Designing a minibinder for a DUF4145 domain

An arginine sat at the heart of this binding site, its long side chain and charged tip offering both a nonpolar surface and hydrogen bonds. It belonged to a largely helical face of the target, a DUF4145 domain-containing protein from Nitzschia inconspicua.

Target sequence: MGGTTSKYSHIANDFELAIRSSKDLEHILETEFGAQGKGLHEKISSIETSLPPDLVRNMRYLATIRNKLVHEHDFNKIPERQKFVAKFEQSTIQLKKAIEDRRRARGVNESSGGCIIC

Starting binder, 68 residues: MSEREYLIEMIKRILEFIIEYLEEGAEVFGMDSSSKKMRKAGKKLYKRRMKRLKKELKALKKALKALQ

Folding the sequences together gives this model.
């Protein structure tokens, strides 16, 4: 699995960490879940109830921290960096499982009408 | 899983969303921000998500009752 959180935990700059993690989550939600919206919060909202609540909560926290870093004048670091990284790590693990579960379910549905030799 | 059991699970899931947003909404939606613009945006998003979740809960409870 590429893009593990161990690579992200070594990023020293908090702005880089927050922006990269949000961009990666947006990409995953868009490509794997068809999420739509301008930012991470909006993409989460478009598919919210198809995901576990704790995953959604963690991703919204990450989105909010990124938005504060980008838009809030006096907000210039991640206040609890270990908490941020842990939530990102947990989110990627849960997203991987959700993707695998969706692919397995789709594979079952798609194979139901198949005839290999006929 | 029976249809009744599925609806009960969906209700539990929606309740978990509501409880988590009630308990941690300030942090999760940025309603504790020092920026007025960000506080307003966070409150608006929070209200919209809570309204949608409560609407879904009501619909699930109606569906569960109809199975009796």
């Amino acid at each position: 699995m590429g893009g593990t959180t161990s690579k992200y935990s070594h990023i020293a700059n908090d702005f880089e960490l927050a922006i990269r993690s949000s961009k990666d989550l947006e990409h995953i939600l868009e490509t794997e879940f068809g999420a739509q919206g301008k930012g991470l919060h909006e993409k989460i909202s478009s598919i919210e109830t198809s995901l576990p609540p704790d995953l959604v909560r963690n991703m919204r926290y990450l989105a909010t921290i990124r938005n504060k870093l980008v838009h809030e004048h006096d907000f210039n670091k991640i206040p609890e960096r270990q908490k941020f990284v842990a939530k990102f790590e947990q989110s990627t693990i849960q997203l991987k499982k959700a993707i695998e579960d969706r692919r397995r379910a789709r594979g079952v549905n798609e194979s139901s009408g198949g005839c290999i030799i006929c | 899983m029976s249809e009744r059991e599925y609806l009960i699970e969906m209700i539990k899931r929606i309740l978990e969303f509501i409880i988590e947003y009630l308990e941690e909404g300030a942090e999760v939606f940025g309603m504790d921000s020092s920026s007025k613009k960000m506080r307003k945006a966070g409150k608006k998003l929070y209200k919209r998500r809570m309204k949608r979740l409560k609407k879904e809960l009501k619909a699930l409870k109606k569906a569960l009752k109809a199975l009796q």

That arginine, R60, lay against Y21, V28 and F29 in the binder's first helix. The binder's loop reached target K68 and E72, and its second helix ran past target N67, H41 and S45. All structures and outcomes here were computed rather than measured, with each effect judged by comparing modelled interfaces. Every round edited the working design, meaning the best so far, and was compared with it.

Round 1. The edit I19K replaced a first-helix isoleucine that had no lasting contact with the target. Predicted binding improved greatly, and the variant became the working design. The lysine made no lasting contact either, although binder R13 gained a hydrogen bond to the backbone of target T49, and binder I14 settled against the same threonine. The effect may have been indirect, since the contacts did not explain its size.

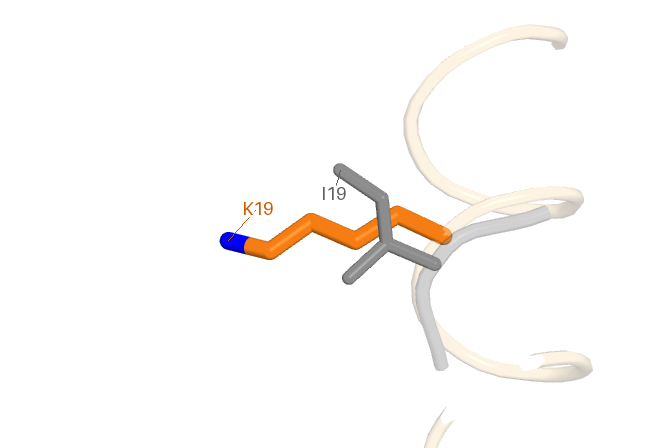
The I19K edit, with the old side chain gray and the new one orange; target residues, blue in close-ups, are too distant to appear here. These views use one predicted model apiece and draw its polar contacts as dashes; the discussion ignores those that don't recur across predictions.

Round 2. F17R/E20I/R49M altered both helices. F17 had rested on target E48, T49, P53 and V56, while E20 touched P53 and formed a salt bridge with R57. In the second helix, R49 had contacted target S45 and paired with E48, but lay near the like charge of R60. The combination improved predicted binding and was carried forward. R17 hydrogen-bonded to the backbone of target E48 and L51, I20 lay against P53 and R57, and M49 stayed beside S45, whose backbone gained a hydrogen bond from binder R52. Less repulsion near R60 and a nonpolar partner for P53 may have helped, but no edit could be credited alone.

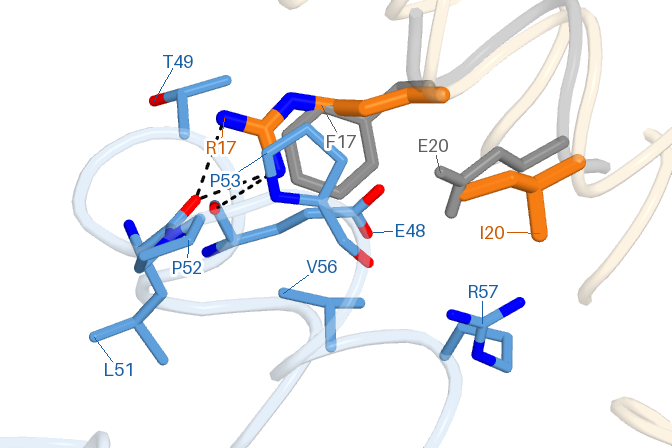
F17R and E20I beside target E48, L51, P53, V56 and R57.

Round 3. R13V/E24Q/F29D fell within the first helix. R13 had only grazed target L51, P52 and P53, whereas E24 formed a salt bridge with R57 and F29 leaned on R60. Predicted binding was sharply reduced, and the edits were dropped. The variant could not be placed reliably on the target, so its contacts were unknown. Removing a salt bridge and an aromatic contact together was a plausible cause.

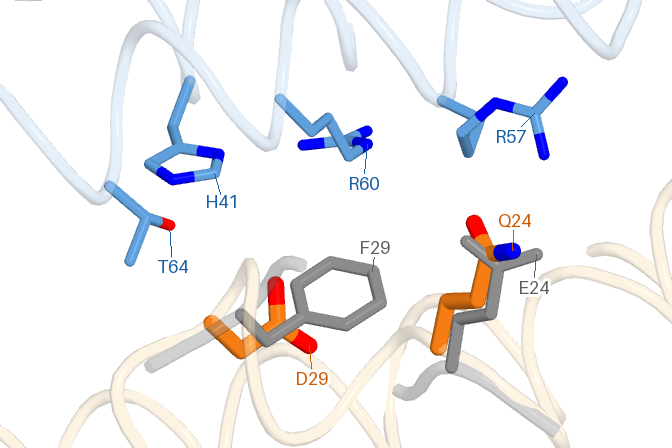
E24Q and F29D, laid onto the working design's pose, with target H41, R57, R60 and T64.

Round 4. R17L/F29S/L45T replaced the arginine bonded to the target backbone at E48 and L51, the phenylalanine on R60, and a second-helix leucine touching H41. A large reduction in predicted binding followed, so the working design stood. L17 reached target E48, P53 and V56, but S29 merely brushed T64, T45 had no stable partner, and binder M49 lost S45. The small polar residues at 29 and 45 probably covered too little of the target, though neither was tested alone.

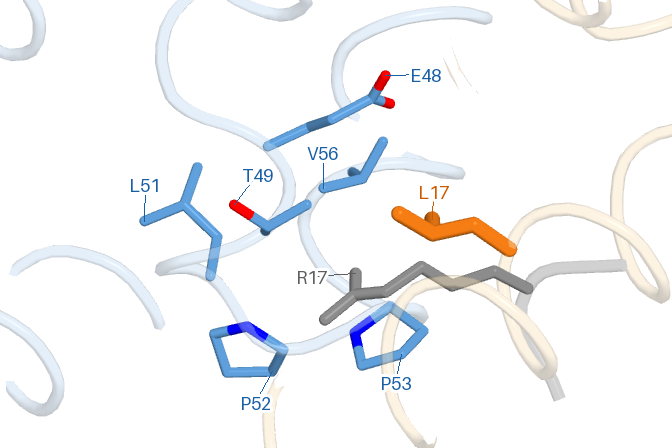
R17L among target E48, T49, L51, P52, P53 and V56.

Round 5. In V28L/L53N, the valine near the end of the first helix had touched target R60 and hydrogen-bonded through its backbone to T64. The second-helix leucine had scarcely reached E48. Predicted binding improved, and both edits entered the working design. L28 kept the valine's contacts and extended to target R57 and Y61, while N53 remained marginal. Binder R17 and R52 gained salt bridges with E48, although R17 let go of L51 and P53, and binder Y21 no longer pressed against E48. Leucine's longer reach plausibly filled the surface better, but the edits were not separated.

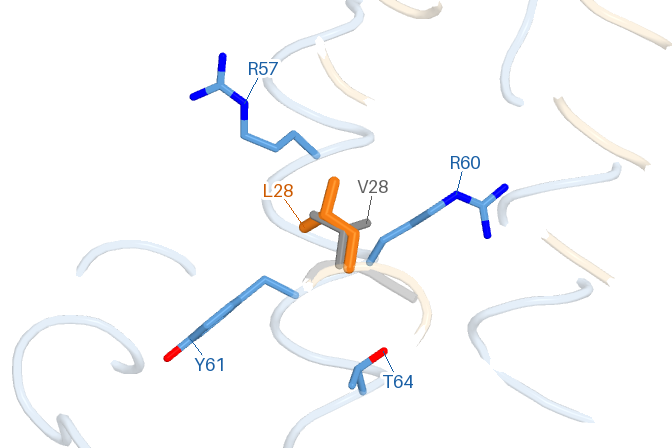
V28L with target R57, R60, Y61 and T64.

Round 6. R17F restored the original phenylalanine in place of an arginine that held target E48 by a salt bridge and a hydrogen bond to its backbone. Predicted binding was essentially unchanged, and R17 stayed. F17 lay across target E48, P53 and V56, and binder R13 bonded to the backbone of T49 and L51, while binder R52 lost its salt bridge. Nonpolar and polar contacts apparently traded evenly here, suggesting that the gain in round 2 owed more to the other edits.

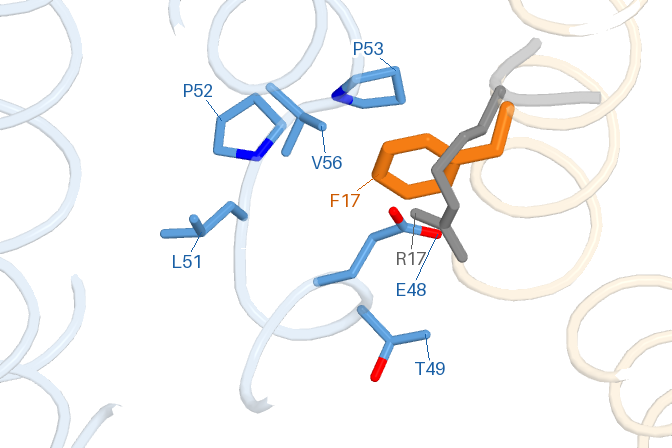
R17F near target E48, T49, L51, P53 and V56.

Round 7. E27K/S34R changed a first-helix glutamate that touched target Y61 and paired with K83, and a loop serine that hydrogen-bonded to E72 through both backbone and side chain. The pair left predicted binding about level and was not kept. K27 only skimmed target T64, while R34 retained the backbone bond and lay against E72. Either the K83 salt bridge contributed little or the arginine offset its loss.

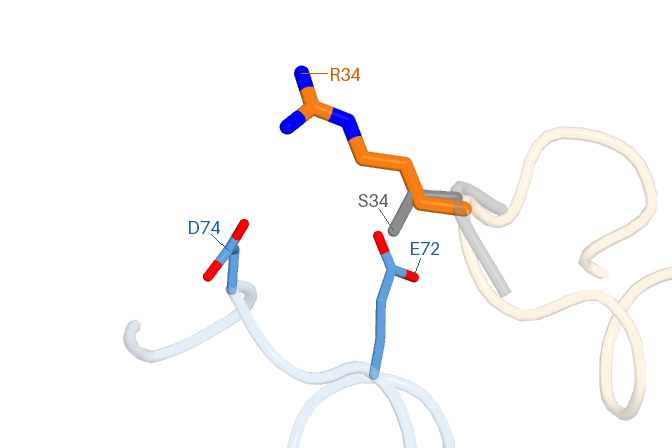
S34R with target E72 and D74.

Round 8. G30A added a methyl group to a loop glycine in faint contact with target T64. No appreciable change in predicted binding resulted, and glycine remained. A30 brushed target T64 and K68, which suggested room for a small side chain but little to gain from it.

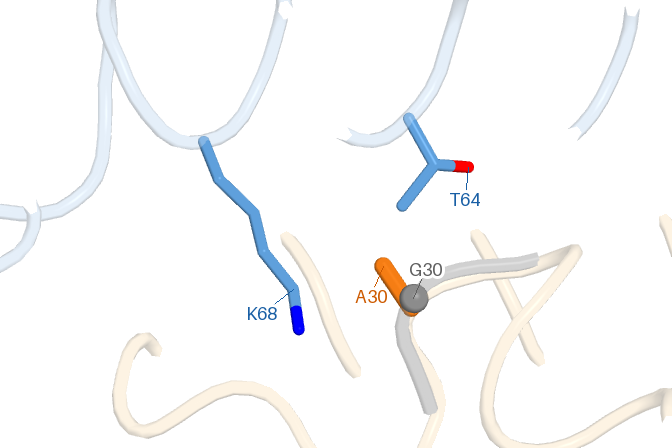
G30A beside target T64 and K68.

Round 9. E16A shortened a first-helix glutamate resting on target P53. Predicted binding held steady, and the edit was set aside. Alanine still touched the proline, and a few contacts appeared elsewhere, including a hydrogen bond from binder R13 to the backbone of target S50. The carboxylate, which had formed no salt bridge with the target, seemed dispensable.

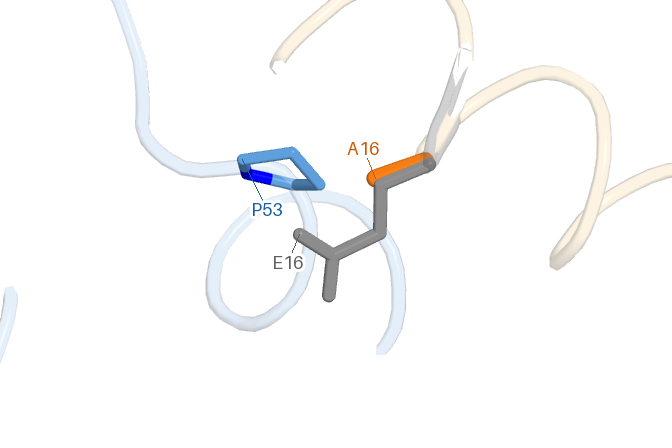
E16A next to target P53.

Round 10. L28Y put an aromatic ring where leucine had contacted target R57, R60 and Y61. This greatly reduced predicted binding, and leucine was retained. Y28 kept R57, Y61 and the backbone bond to T64 but lost R60, and binder E27 parted from Y61. The rigid, bulky ring probably fitted poorly among these side chains.

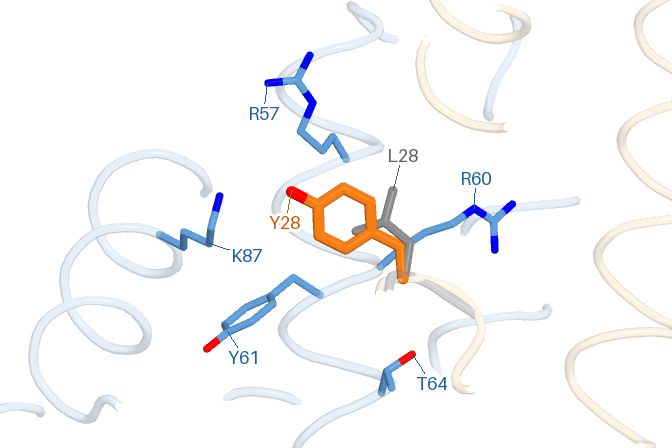
L28Y with target R57, R60, Y61, T64 and K87.

Round 11. L28Q exchanged the same leucine, set among target R57, R60 and Y61, for a polar residue of similar size. Predicted binding was reduced, though less than with tyrosine, and the edit was discarded. Q28 kept both arginines and the backbone bond to T64 but no longer met Y61. An amide was presumably a poorer match for that ring and for the arginines' hydrocarbon stems.

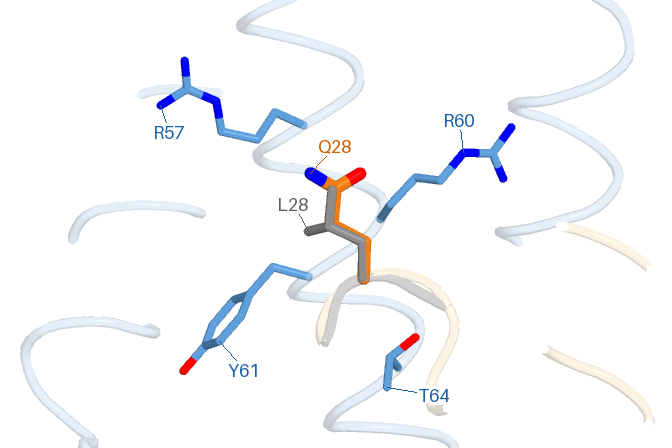
L28Q amid target R57, R60, Y61 and T64.

Round 12. R52K conserved the charge of a second-helix arginine that bonded to the backbone of target S45 and paired with E48. With predicted binding much the same, the working design kept R52. Lysine preserved the S45 bond but not the salt bridge, while binder M49 and N53 picked up contacts with E48. These neighbours may have compensated, or the bridge may have mattered little.

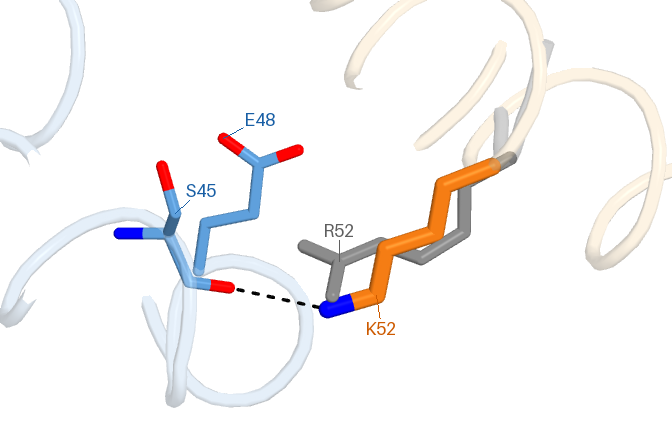
R52K alongside target S45 and E48.

Round 13. M10T/L28F/R52Y involved a first-helix methionine at the fringe of target T49, the leucine on R57, R60 and Y61, and the arginine engaging S45 and E48. Predicted binding was strongly reduced, and none of the edits was adopted. T10 had no persistent contact, and Y52 gave up the arginine's polar bonds to rest on T49. F28 kept the leucine's partners, but binder Y21 no longer lay against R60. A ring at 28 may have crowded the site, consistent with L28Y, although the other edits could also have contributed.

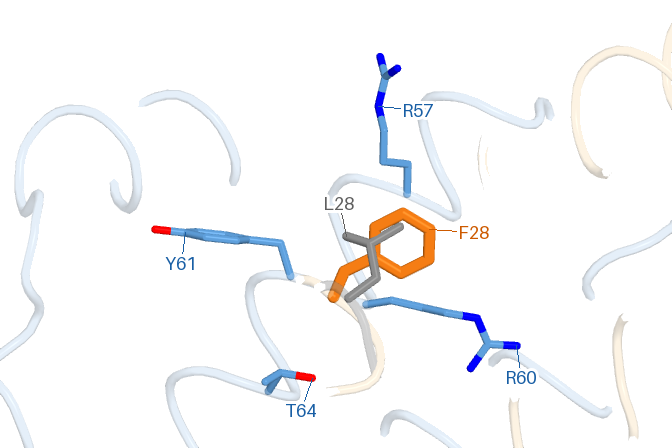
L28F with target R57, R60, Y61 and T64.

Round 14. E16M offered target P53 a flexible nonpolar side chain in place of the glutamate touching it. Predicted binding was effectively unaltered, so E16 remained. Methionine met the same proline and nothing new. As with alanine, this contact appeared indifferent to length and charge.

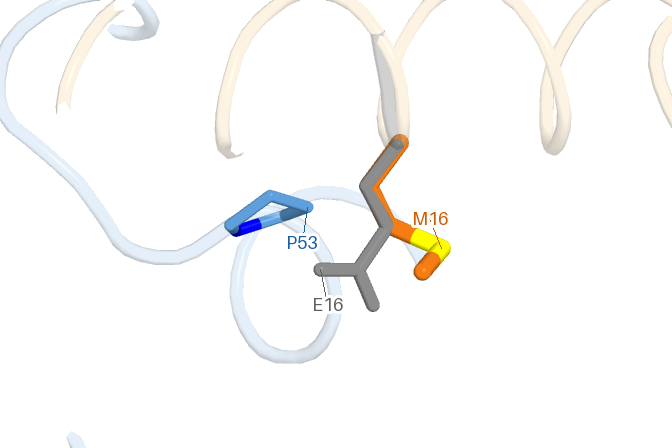
E16M beside target P53.

Round 15. S35D/M38L replaced a loop serine at the edge of target E72 and a second-helix methionine lying on N67, K68 and H71. Predicted binding neither rose nor fell appreciably, and the working design stood. D35 made closer contact with E72 despite their like charges, and L38 kept the methionine's partners, while binder L28 lost touch with R60. Solvent around the loop may have screened the two acids.

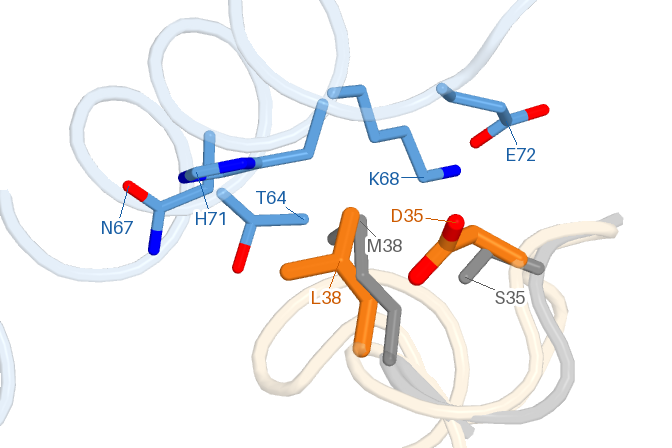
S35D and M38L with target T64, N67, K68, H71 and E72.

Round 16. S34R was made alone, replacing the serine whose backbone and hydroxyl bonded to target E72. It left predicted binding unchanged and was not carried forward. R34 kept the backbone bond and lay along E72 without forming a salt bridge. The serine hydroxyl therefore seemed replaceable, and the arginine was unlikely to have hidden a substantial cost of E27K in round 7.

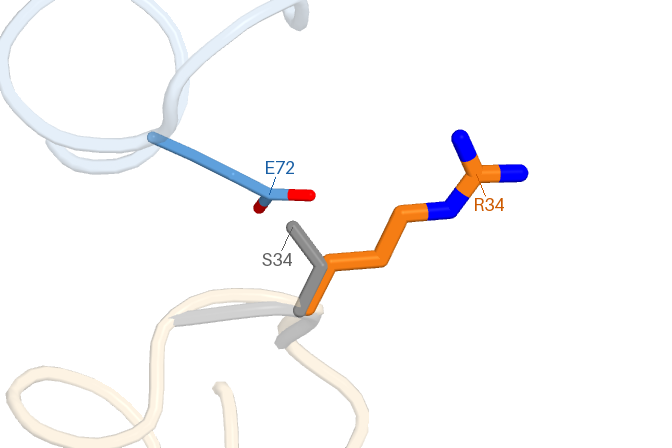
S34R next to target E72.

Round 17. M38L alone changed the methionine against target N67, K68 and H71. Predicted binding stayed about the same, and methionine was kept. Leucine met the same residues, so either aliphatic side chain appeared adequate. Binder L28 again lost R60, implying that the loss of this contact could not by itself explain the result of L28Y.

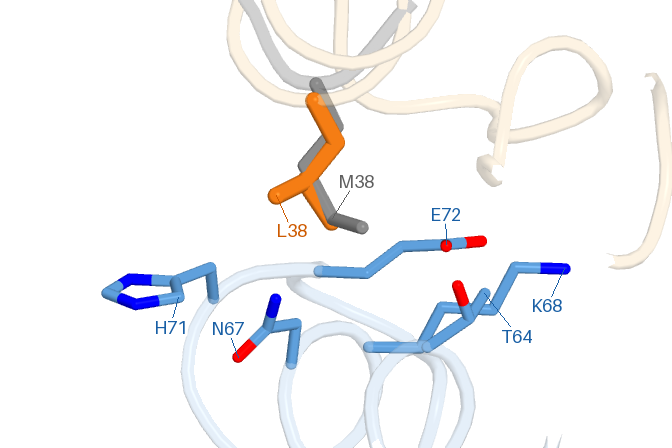
M38L near target T64, N67, K68, H71 and E72.

Round 18. I20W/M49K enlarged the isoleucine lying against target P53 and R57 and put a positive charge in place of the methionine on S45. Predicted binding was greatly reduced, and both edits were rejected. No dependable arrangement of the complex emerged, leaving no contacts to interpret. Tryptophan may have been too large, and lysine may have revived the repulsion from target R60 suspected for the original arginine, but these causes could not be told apart.

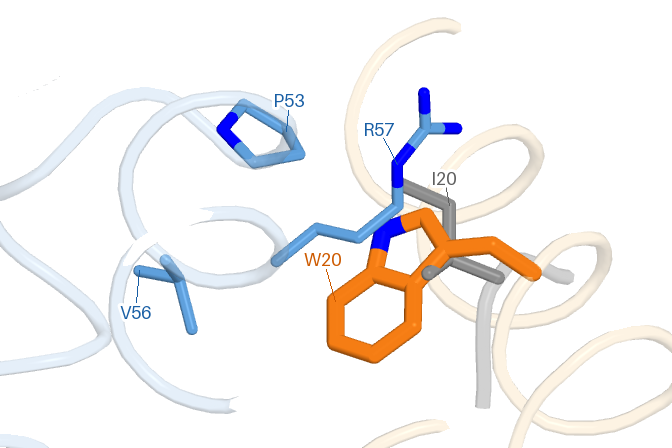
I20W with target P53, V56 and R57.

The best design overall was the working design established in round 5, carrying F17R/I19K/E20I/V28L/R49M/L53N. Its predicted binding was greatly improved over the start, and its interface was modelled with confidence.

Final sequence: MSEREYLIEMIKRILERIKIYLEEGAELFGMDSSSKKMRKAGKKLYKRMMKRNKKELKALKKALKALQ

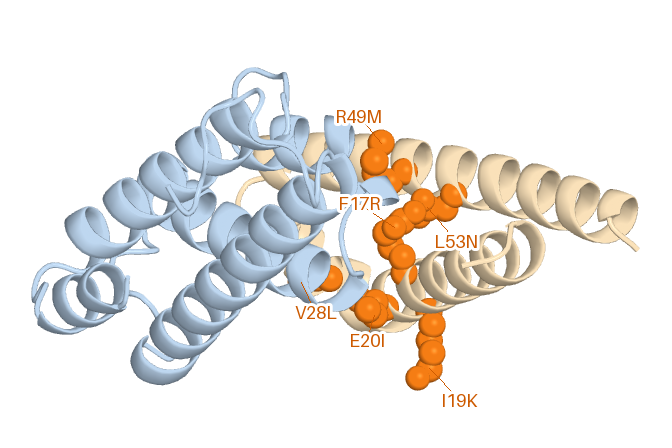
The final complex, with the target pale blue, the binder pale orange and side chains that differ from the start shown as orange spheres.

The predictions favored a binder whose first helix laid medium-sized nonpolar side chains along target P53, R57, R60 and Y61. The clearest preference was at binder position 28, where leucine outperformed glutamine and tyrosine. Around it, the favored design placed I20 against P53 and R57, E24 in a salt bridge with R57, and F29 on R60, with L45 and the uncharged M49 meeting target H41 and S45. Support for these five came only from combined edits. Binder Y21, which hydrogen-bonded to target E48 and R60, and the loop residues D32 and S33, which engaged K68 and E72, were never varied. Lysine was strongly preferred to isoleucine at 19 despite lacking a stable target contact.

There was latitude for arginine or phenylalanine at binder position 17, methionine or leucine at 38, and arginine or lysine at 52, and the edits tried at 16, 27, 30, 34 and 35 made little difference. The predictions argued against aromatic or polar residues at 28 and, less certainly, against small polar residues at 29 or 45, a very bulky residue at 20, loss of the acid at 24, and a positive charge at 49 near target R60.